Designing a minibinder against flagellar modification protein B

The target is flagellar modification protein B from an unclassified Planctomycetota bacterium, and its sequence here may be just one domain.

Target sequence: MMILCTICARGGSKGVPNKNIRELSGKPLIAHTIEQALSAKFIDRVVVSTDAEKIANIASQYGAEVPFLRPQSLATDDAPKLPVVKHAVKFYIENLKFTPDYVIDLDPTSPLRTLEDIERSLTLIMNDSGCDSVITGYRSNKNPYFNMVEINSEGFADLCKKTDDRICRRQDAPVVYAMNASIYVWKTDVLFQQAEIISGKVKFVEMPENRSIDIDSETDFRLVELLLEERHKQ

Starting binder, 79 residues: MDEEFEAELEREFAEASSTLEFLAIASQLAAYLLDIKDREEKERLVDIYLRVLRKYYPKFQGEESFEQYRRHFIRRVLR

This is the structural model for those sequences.
Amino acid sequence: MMILCTICARGGSKGVPNKNIRELSGKPLIAHTIEQALSAKFIDRVVVSTDAEKIANIASQYGAEVPFLRPQSLATDDAPKLPVVKHAVKFYIENLKFTPDYVIDLDPTSPLRTLEDIERSLTLIMNDSGCDSVITGYRSNKNPYFNMVEINSEGFADLCKKTDDRICRRQDAPVVYAMNASIYVWKTDVLFQQAEIISGKVKFVEMPENRSIDIDSETDFRLVELLLEERHKQ
Amino acid sequence: MDEEFEAELEREFAEASSTLEFLAIASQLAAYLLDIKDREEKERLVDIYLRVLRKYYPKFQGEESFEQYRRHFIRRVLR
Repeated sequence: MMILCTICARGGSKGVPNKNIRELSGKPLIAHTIEQALSAKFIDRVVVSTDAEKIANIASQYGAEVPFLRPQSLATDDAPKLPVVKHAVKFYIENLKFTPDYVIDLDPTSPLRTLEDIERSLTLIMNDSGCDSVITGYRSNKNPYFNMVEINSEGFADLCKKTDDRICRRQDAPVVYAMNASIYVWKTDVLFQQAEIISGKVKFVEMPENRSIDIDSETDFRLVELLLEERHKQ
Repeated sequence: MDEEFEAELEREFAEASSTLEFLAIASQLAAYLLDIKDREEKERLVDIYLRVLRKYYPKFQGEESFEQYRRHFIRRVLR
């Protein structure tokens, strides 16, 4: 059984300049994710997909493979994740003669995941022949049936989703989850058949909200650093 | 055989004209070395690889980071 881990990190960022190489608790942000992947004995190969040579250099220094630079067509601000992952996996199959059975993608801007979170996600898909992919996230306090609205073309608000029954309290609403974009797992053959992240039979691994922070701002960096410091005290 | 391996590594790294070419060579060698089943042979070839790599690493990655790369490489390949 062969497992390829992809870490997708482009050089451009809008919220925090040079986010992936900015120092967080004494090492570049991306290095936290690289080290997590390399410490997992069940991961055979770790690749960083990037369009930026400086990110490629840092990734290699921390032990990740960078056998290509990401094509510019896949490095735009609106480039979807799935084509980026497919490109990396296709390169390993065709150019490096390495055919993974499973692909794990780890988002470098969500660094608070643990090895257990990764292992649970892999185990879930391995133990279910009917499962096409796995995503992670947390139970949401915001709920499209109760306290999330859309604004229509006339400027008026209404709930994102409605049911036949009136919902007066949050506990009466259907349980919903927020994706945290931290861990994705696919069966390799399914990956190449999918056009969208949520397609086919997807299973969900719940992570706590405090391990689900995606870094988009200076405030996010400071919060993540605090949480890492608290983890090391324990 | 070890001398032929070393000579081929020297040629490939000396001919690399970019960081990407350097990283591609290193990635292919990591795959090759991972697949070696005989532990003593693997250790010998890893030693040769790292000795040759040390000569070319500063040109593409800077002098200071070689030891960090070496530690991660050994942990992955010789585990």

The site includes a helical stretch of the target bearing E53, A56, N57, S60, Q61 and Y62, followed by a loop with E65, P67 and L69. The starting binder meets it mainly through helices 2 and 4. All structures and effects described here come from computation, and none has been measured experimentally. Each design is made from the incumbent, the best design so far, and compared with it.

1. What does H72G do in binder helix 4? It is predicted to diminish binding. The histidine rests against target Y62, and with glycine the binder cannot be placed reliably. Losing that side chain and loosening the helix are both plausible causes. The starting design remains the incumbent.

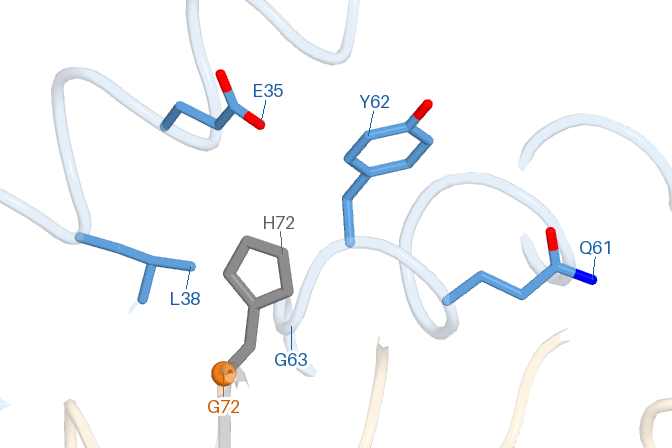
H72G, with the old side chain in gray, the new residue in orange, and target residues including E35, Q61 and Y62 in blue. Here and below, any dashes link polar atoms that lie close in one sampled model; some don't hold up in repeat predictions, and the text doesn't count them.

2. How does L23Q/S65M fare, changing helices 2 and 4 together? The modelled interface deteriorates, and the pair is dropped. Binder L23 lies against target A56 and S60, and binder S65 against target Q61, but the variant has no dependable binding mode. A polar amide may suit the leucine's spot poorly, although neither substitution is isolated.

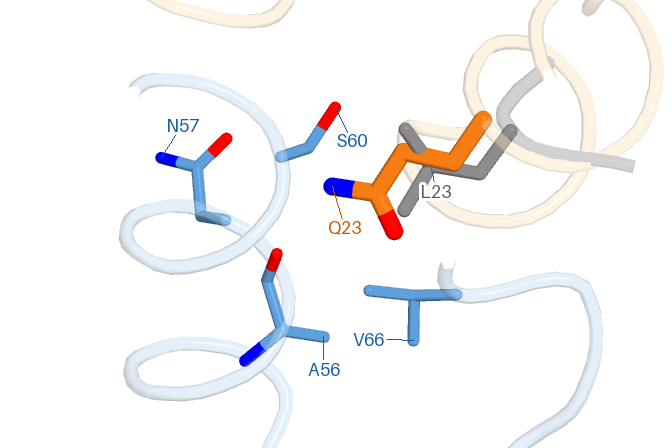
L23Q beside target A56, N57, S60 and V66.

3. What about L20Q, in helix 2? This is predicted to be advantageous. Leucine touches target L69, whereas glutamine touches both F68 and L69. Its longer, flexible side chain may lie more fully along the loop. L20Q is carried forward.

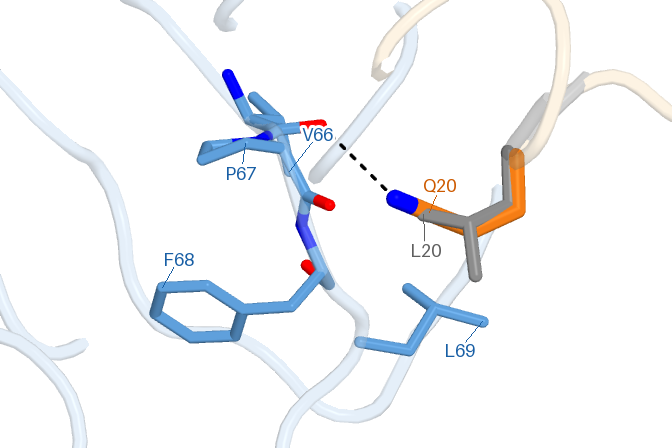
L20Q beside target V66, P67, F68 and L69.

4. What follows from R76E, a charge reversal in helix 4? It is predicted to be severely damaging. The arginine forms a salt bridge with target E65, while the variant finds no convincing placement. Glutamate would set one negative charge against another, probably turning attraction into repulsion. The binder keeps R76.

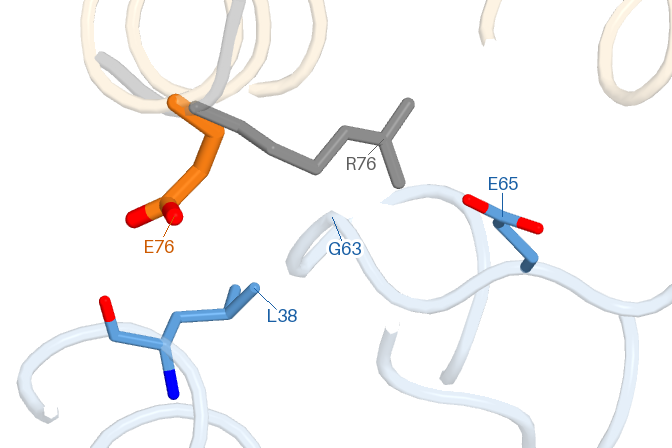
R76E laid onto the earlier design's pose, with target L38, G63 and E65.

5. How does L23E/F60N/Q68H perform, spanning helices 2, 3 and 4? Predicted binding falls sharply, and the incumbent stays. There, binder L23 contacts target A56 and V66, binder F60 grazes target N57, and binder Q68 leans on target Y62. The variant's position is uncertain. Burying a charge against alanine and valine should be costly, but the other substitutions may share the blame.

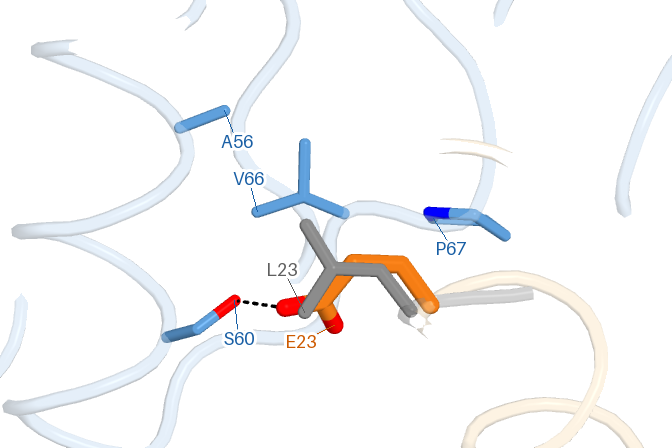
L23E with target A56, S60, V66 and P67.

6. What is the effect of S65A, in helix 4? It is predicted to be tolerated, with essentially no change. Alanine touches target Q61 as serine does, suggesting that the hydroxyl is dispensable. Elsewhere, binder Q61 loses its hydrogen bond to target N57. The substitution is not adopted.

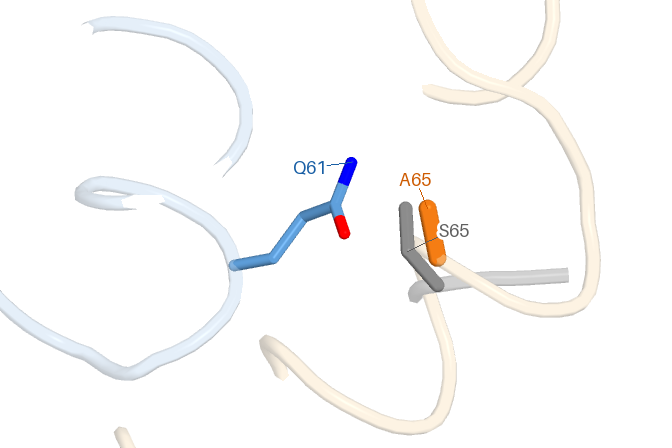
S65A next to target Q61.

7. Where does R76L, in helix 4, leave the design? The modelled interface deteriorates, so arginine stays. Leucine cannot form the salt bridge to target E65, and no reliable complex emerges. Hydrophobic bulk appears to be no replacement for arginine's reach and positive charge.

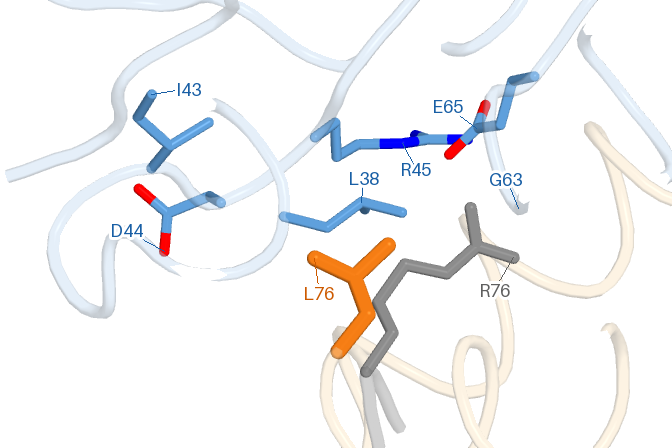
R76L among target residues including L38, R45 and E65.

8. What happens with Q28E/S65E, which adds acids to helices 2 and 4? The pair is predicted to boost binding and joins the incumbent. Binder residue 28 goes from brushing target L96 to packing against it, and binder residue 65 still touches target Q61. Binder A31 also gains contact with target R45. Glutamate can pack through its methylene groups, but neither substitution can be credited alone.

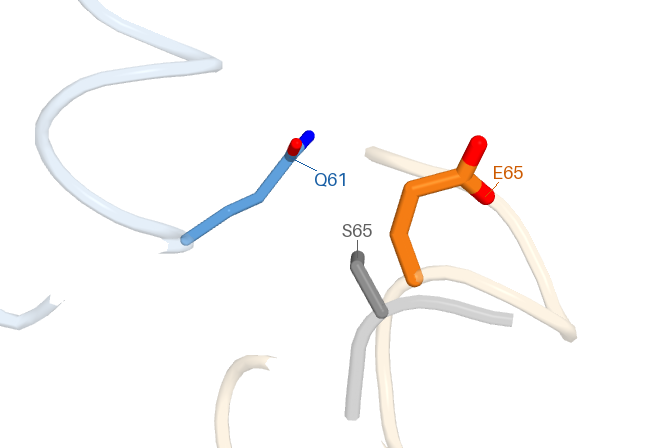
S65E next to target Q61.

9. How does the design respond to A31G, in helix 2? The modelled interface improves greatly, making this the new incumbent. Alanine presses on target R45, whereas glycine only skims target R45 and E65. Glycine usually destabilizes helices, and the lighter contact does not itself explain the gain. Perhaps removing the methyl group lets the helix settle more comfortably against the target.

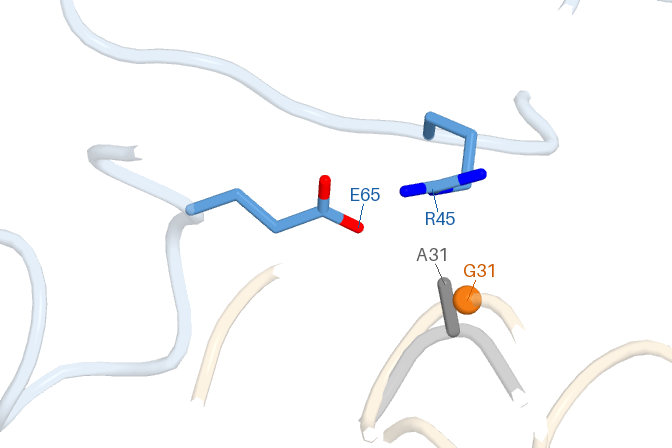
A31G with target R45 and E65.

10. What comes of Q20N/E28P/R76S, in helices 2 and 4? It is predicted to be highly damaging and is discarded. In the incumbent, binder Q20 now hydrogen-bonds to the backbone of target V66, and binder E28 meets target L96. Binder R76 bridges to target E65, touches L38 and bonds to the G63 backbone. The variant cannot be positioned with confidence. Shorter side chains at 20 and 76 may miss their partners, and proline may distort helix 2.

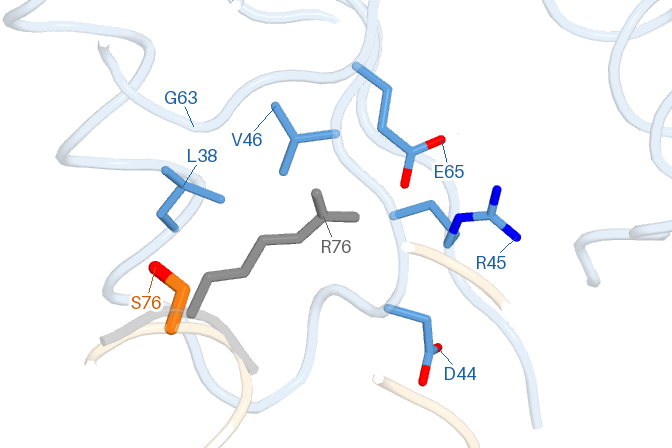
R76S laid onto the earlier design's pose, near target L38, R45, G63 and E65.

11. What does Y56H do in helix 3? It is predicted to diminish binding greatly, so tyrosine stays. Neither residue makes lasting contact with the target, yet the contacts of helix 2 rearrange. Binder T19 loses target E53, and binder S27 trades a hydrogen bond to the target V66 backbone for one to R45. Binder Q20 and L23 gain contacts with target P67 and V66, respectively. The tyrosine may support the fold that positions this helix.

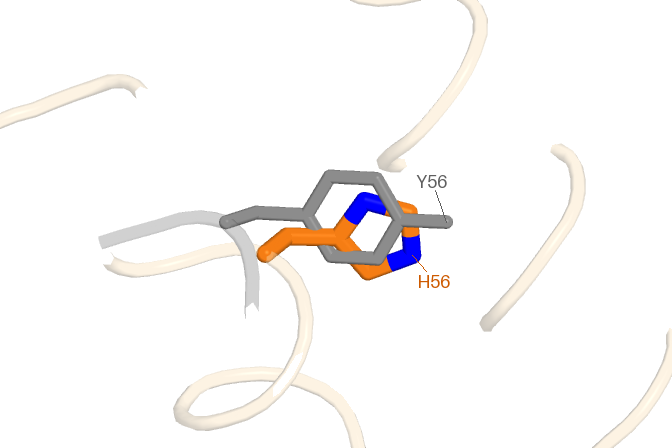
Y56H, with no target residue close enough to be drawn.

12. How does Q20W/E28I/R79F fare, with hydrophobic residues in helix 2 and at the chain's end? The modelled interface deteriorates badly, and nothing is kept. Binder Q20 and E28 engage the target loop and L96, while binder R79 bonds to the backbone of target L38 and touches K41. No trustworthy arrangement is found for the variant. Lost hydrogen bonds or excess bulk could be responsible.

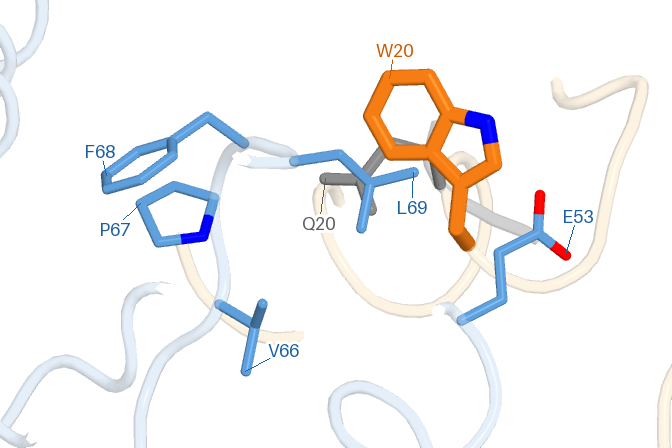
Q20W with target E53, V66, P67, F68 and L69.

13. What about T19N, in helix 2? Predicted binding is about the same. Asparagine preserves threonine's packing and hydrogen bond with target E53 and adds a bond to target N57. An extra hydrogen bond may gain little when it replaces bonds to water. The incumbent is unchanged.

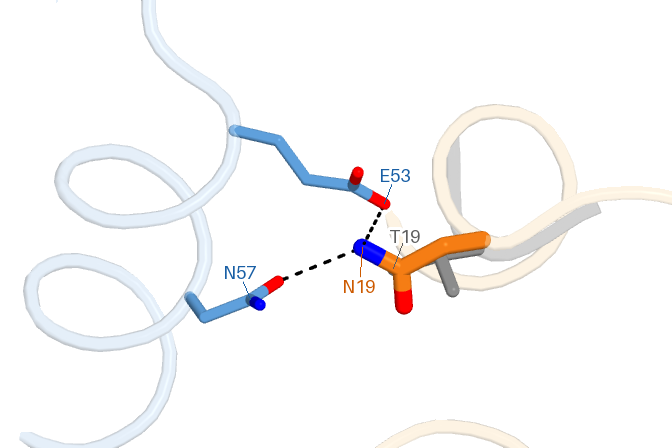
T19N beside target E53 and N57.

14. What results from E28D, also in helix 2? It is predicted to be damaging, and glutamate is retained. Aspartate has the same charge but is one methylene shorter and scarcely reaches target L96. Binder Y69 also loses target Q61, although binder Q20, L23 and S27 gain contacts. Negative charge alone seems insufficient at position 28.

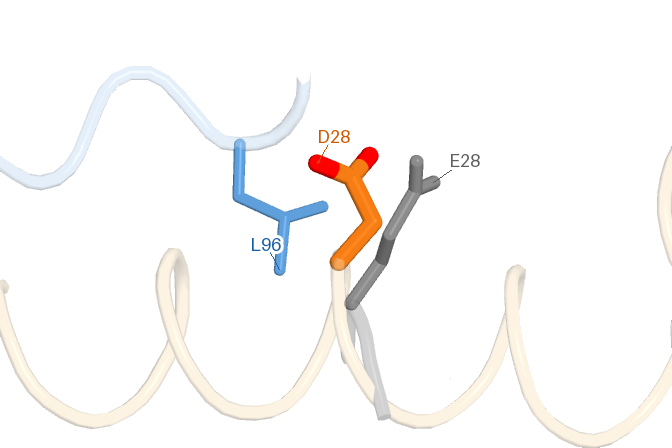
E28D beside target L96.

15. How does E63P/H72N perform in helix 4? The modelled interface deteriorates, and the incumbent stands. Binder residue 63 has no persistent target contact in either form. At 72, asparagine stays against target Y62 but swaps histidine's hydrogen bond to target E35 for one to the target Q61 backbone. The binder S27 backbone gains a bond to target R45. These contacts do not explain the decline, though proline could disturb the helix.

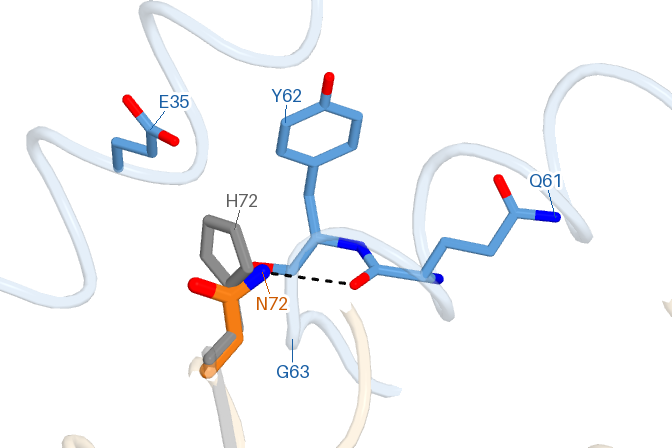
H72N with target E35, Q61, Y62 and G63.

16. What does Q68F/Y69S do to neighbouring positions in helix 4? The pair is predicted to diminish binding steeply and is set aside. Binder Q68 both packs against and hydrogen-bonds to target Y62, and binder Y69 lies against target Q61. The variant has no well-defined placement. Phenylalanine cannot make that hydrogen bond and serine lacks tyrosine's surface, so either could contribute.

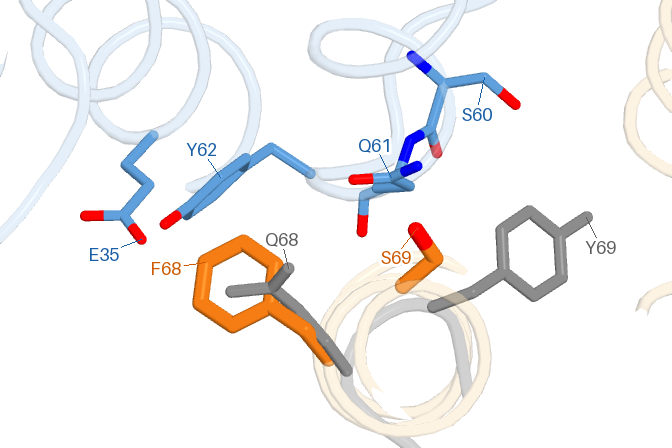
Q68F/Y69S laid onto the earlier design's pose, with target E35, S60, Q61 and Y62.

17. What happens with T19N/Q68K/H72N, in helices 2 and 4? The combination is predicted to be advantageous and becomes the incumbent. Binder N19 hydrogen-bonds to target E53 and N57. Binder K68 gives up glutamine's bond to target Y62 but lies along target Q61 and Y62. Binder N72 again exchanges target E35 for the target Q61 backbone while touching Y62. T19N alone is neutral and H72N belongs to a losing pair, which points toward Q68K or a joint effect, but no design isolates the lysine.

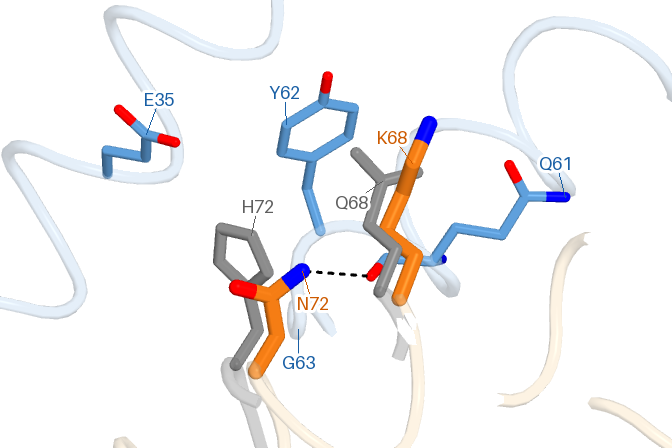
H72N and Q68K with target E35, Q61, Y62 and G63.

Design 17 is the best overall. It carries T19N/L20Q/Q28E/A31G/S65E/Q68K/H72N, and its interface is modelled with confidence and predicted to be far better than that of the start.

Final sequence: MDEEFEAELEREFAEASSNQEFLAIASELAGYLLDIKDREEKERLVDIYLRVLRKYYPKFQGEEEFEKYRRNFIRRVLR

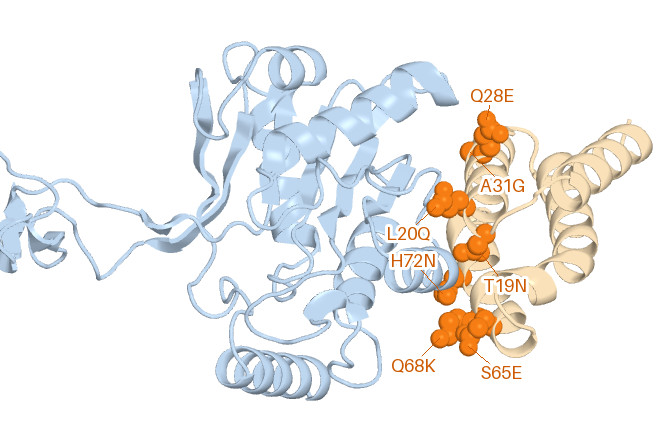
The final complex, with the target in pale blue, the binder in pale orange, and side chains that differ from the start as orange spheres.

Along binder helix 2, the predictions favor a hydrogen-bonding side chain at 19 for target E53, glutamine at 20 beside target L69, and leucine at 23 against target A56. Small residues at 24 and 27 sit against target P67. Glutamate is preferred to aspartate at 28, apparently for its reach to target L96, and glycine to alanine at 31, near target R45.

In helix 3, they favor keeping binder Y56 despite its lack of steady target contact, while binder Q61 bonds to target N57 and Q61. In helix 4, they favor arginine at 76 to pair with target E65, and the combination of binder E65, K68 and N72 to cover target Q61 and Y62.

The predictions argue against glutamate or leucine at binder position 76, glycine at 72 and histidine at 56. Polar residues at 23, prolines in the helices, and the hydrophobic replacements tried at 20, 28, 68 and 79 also look unfavorable, though that evidence comes only from combined substitutions.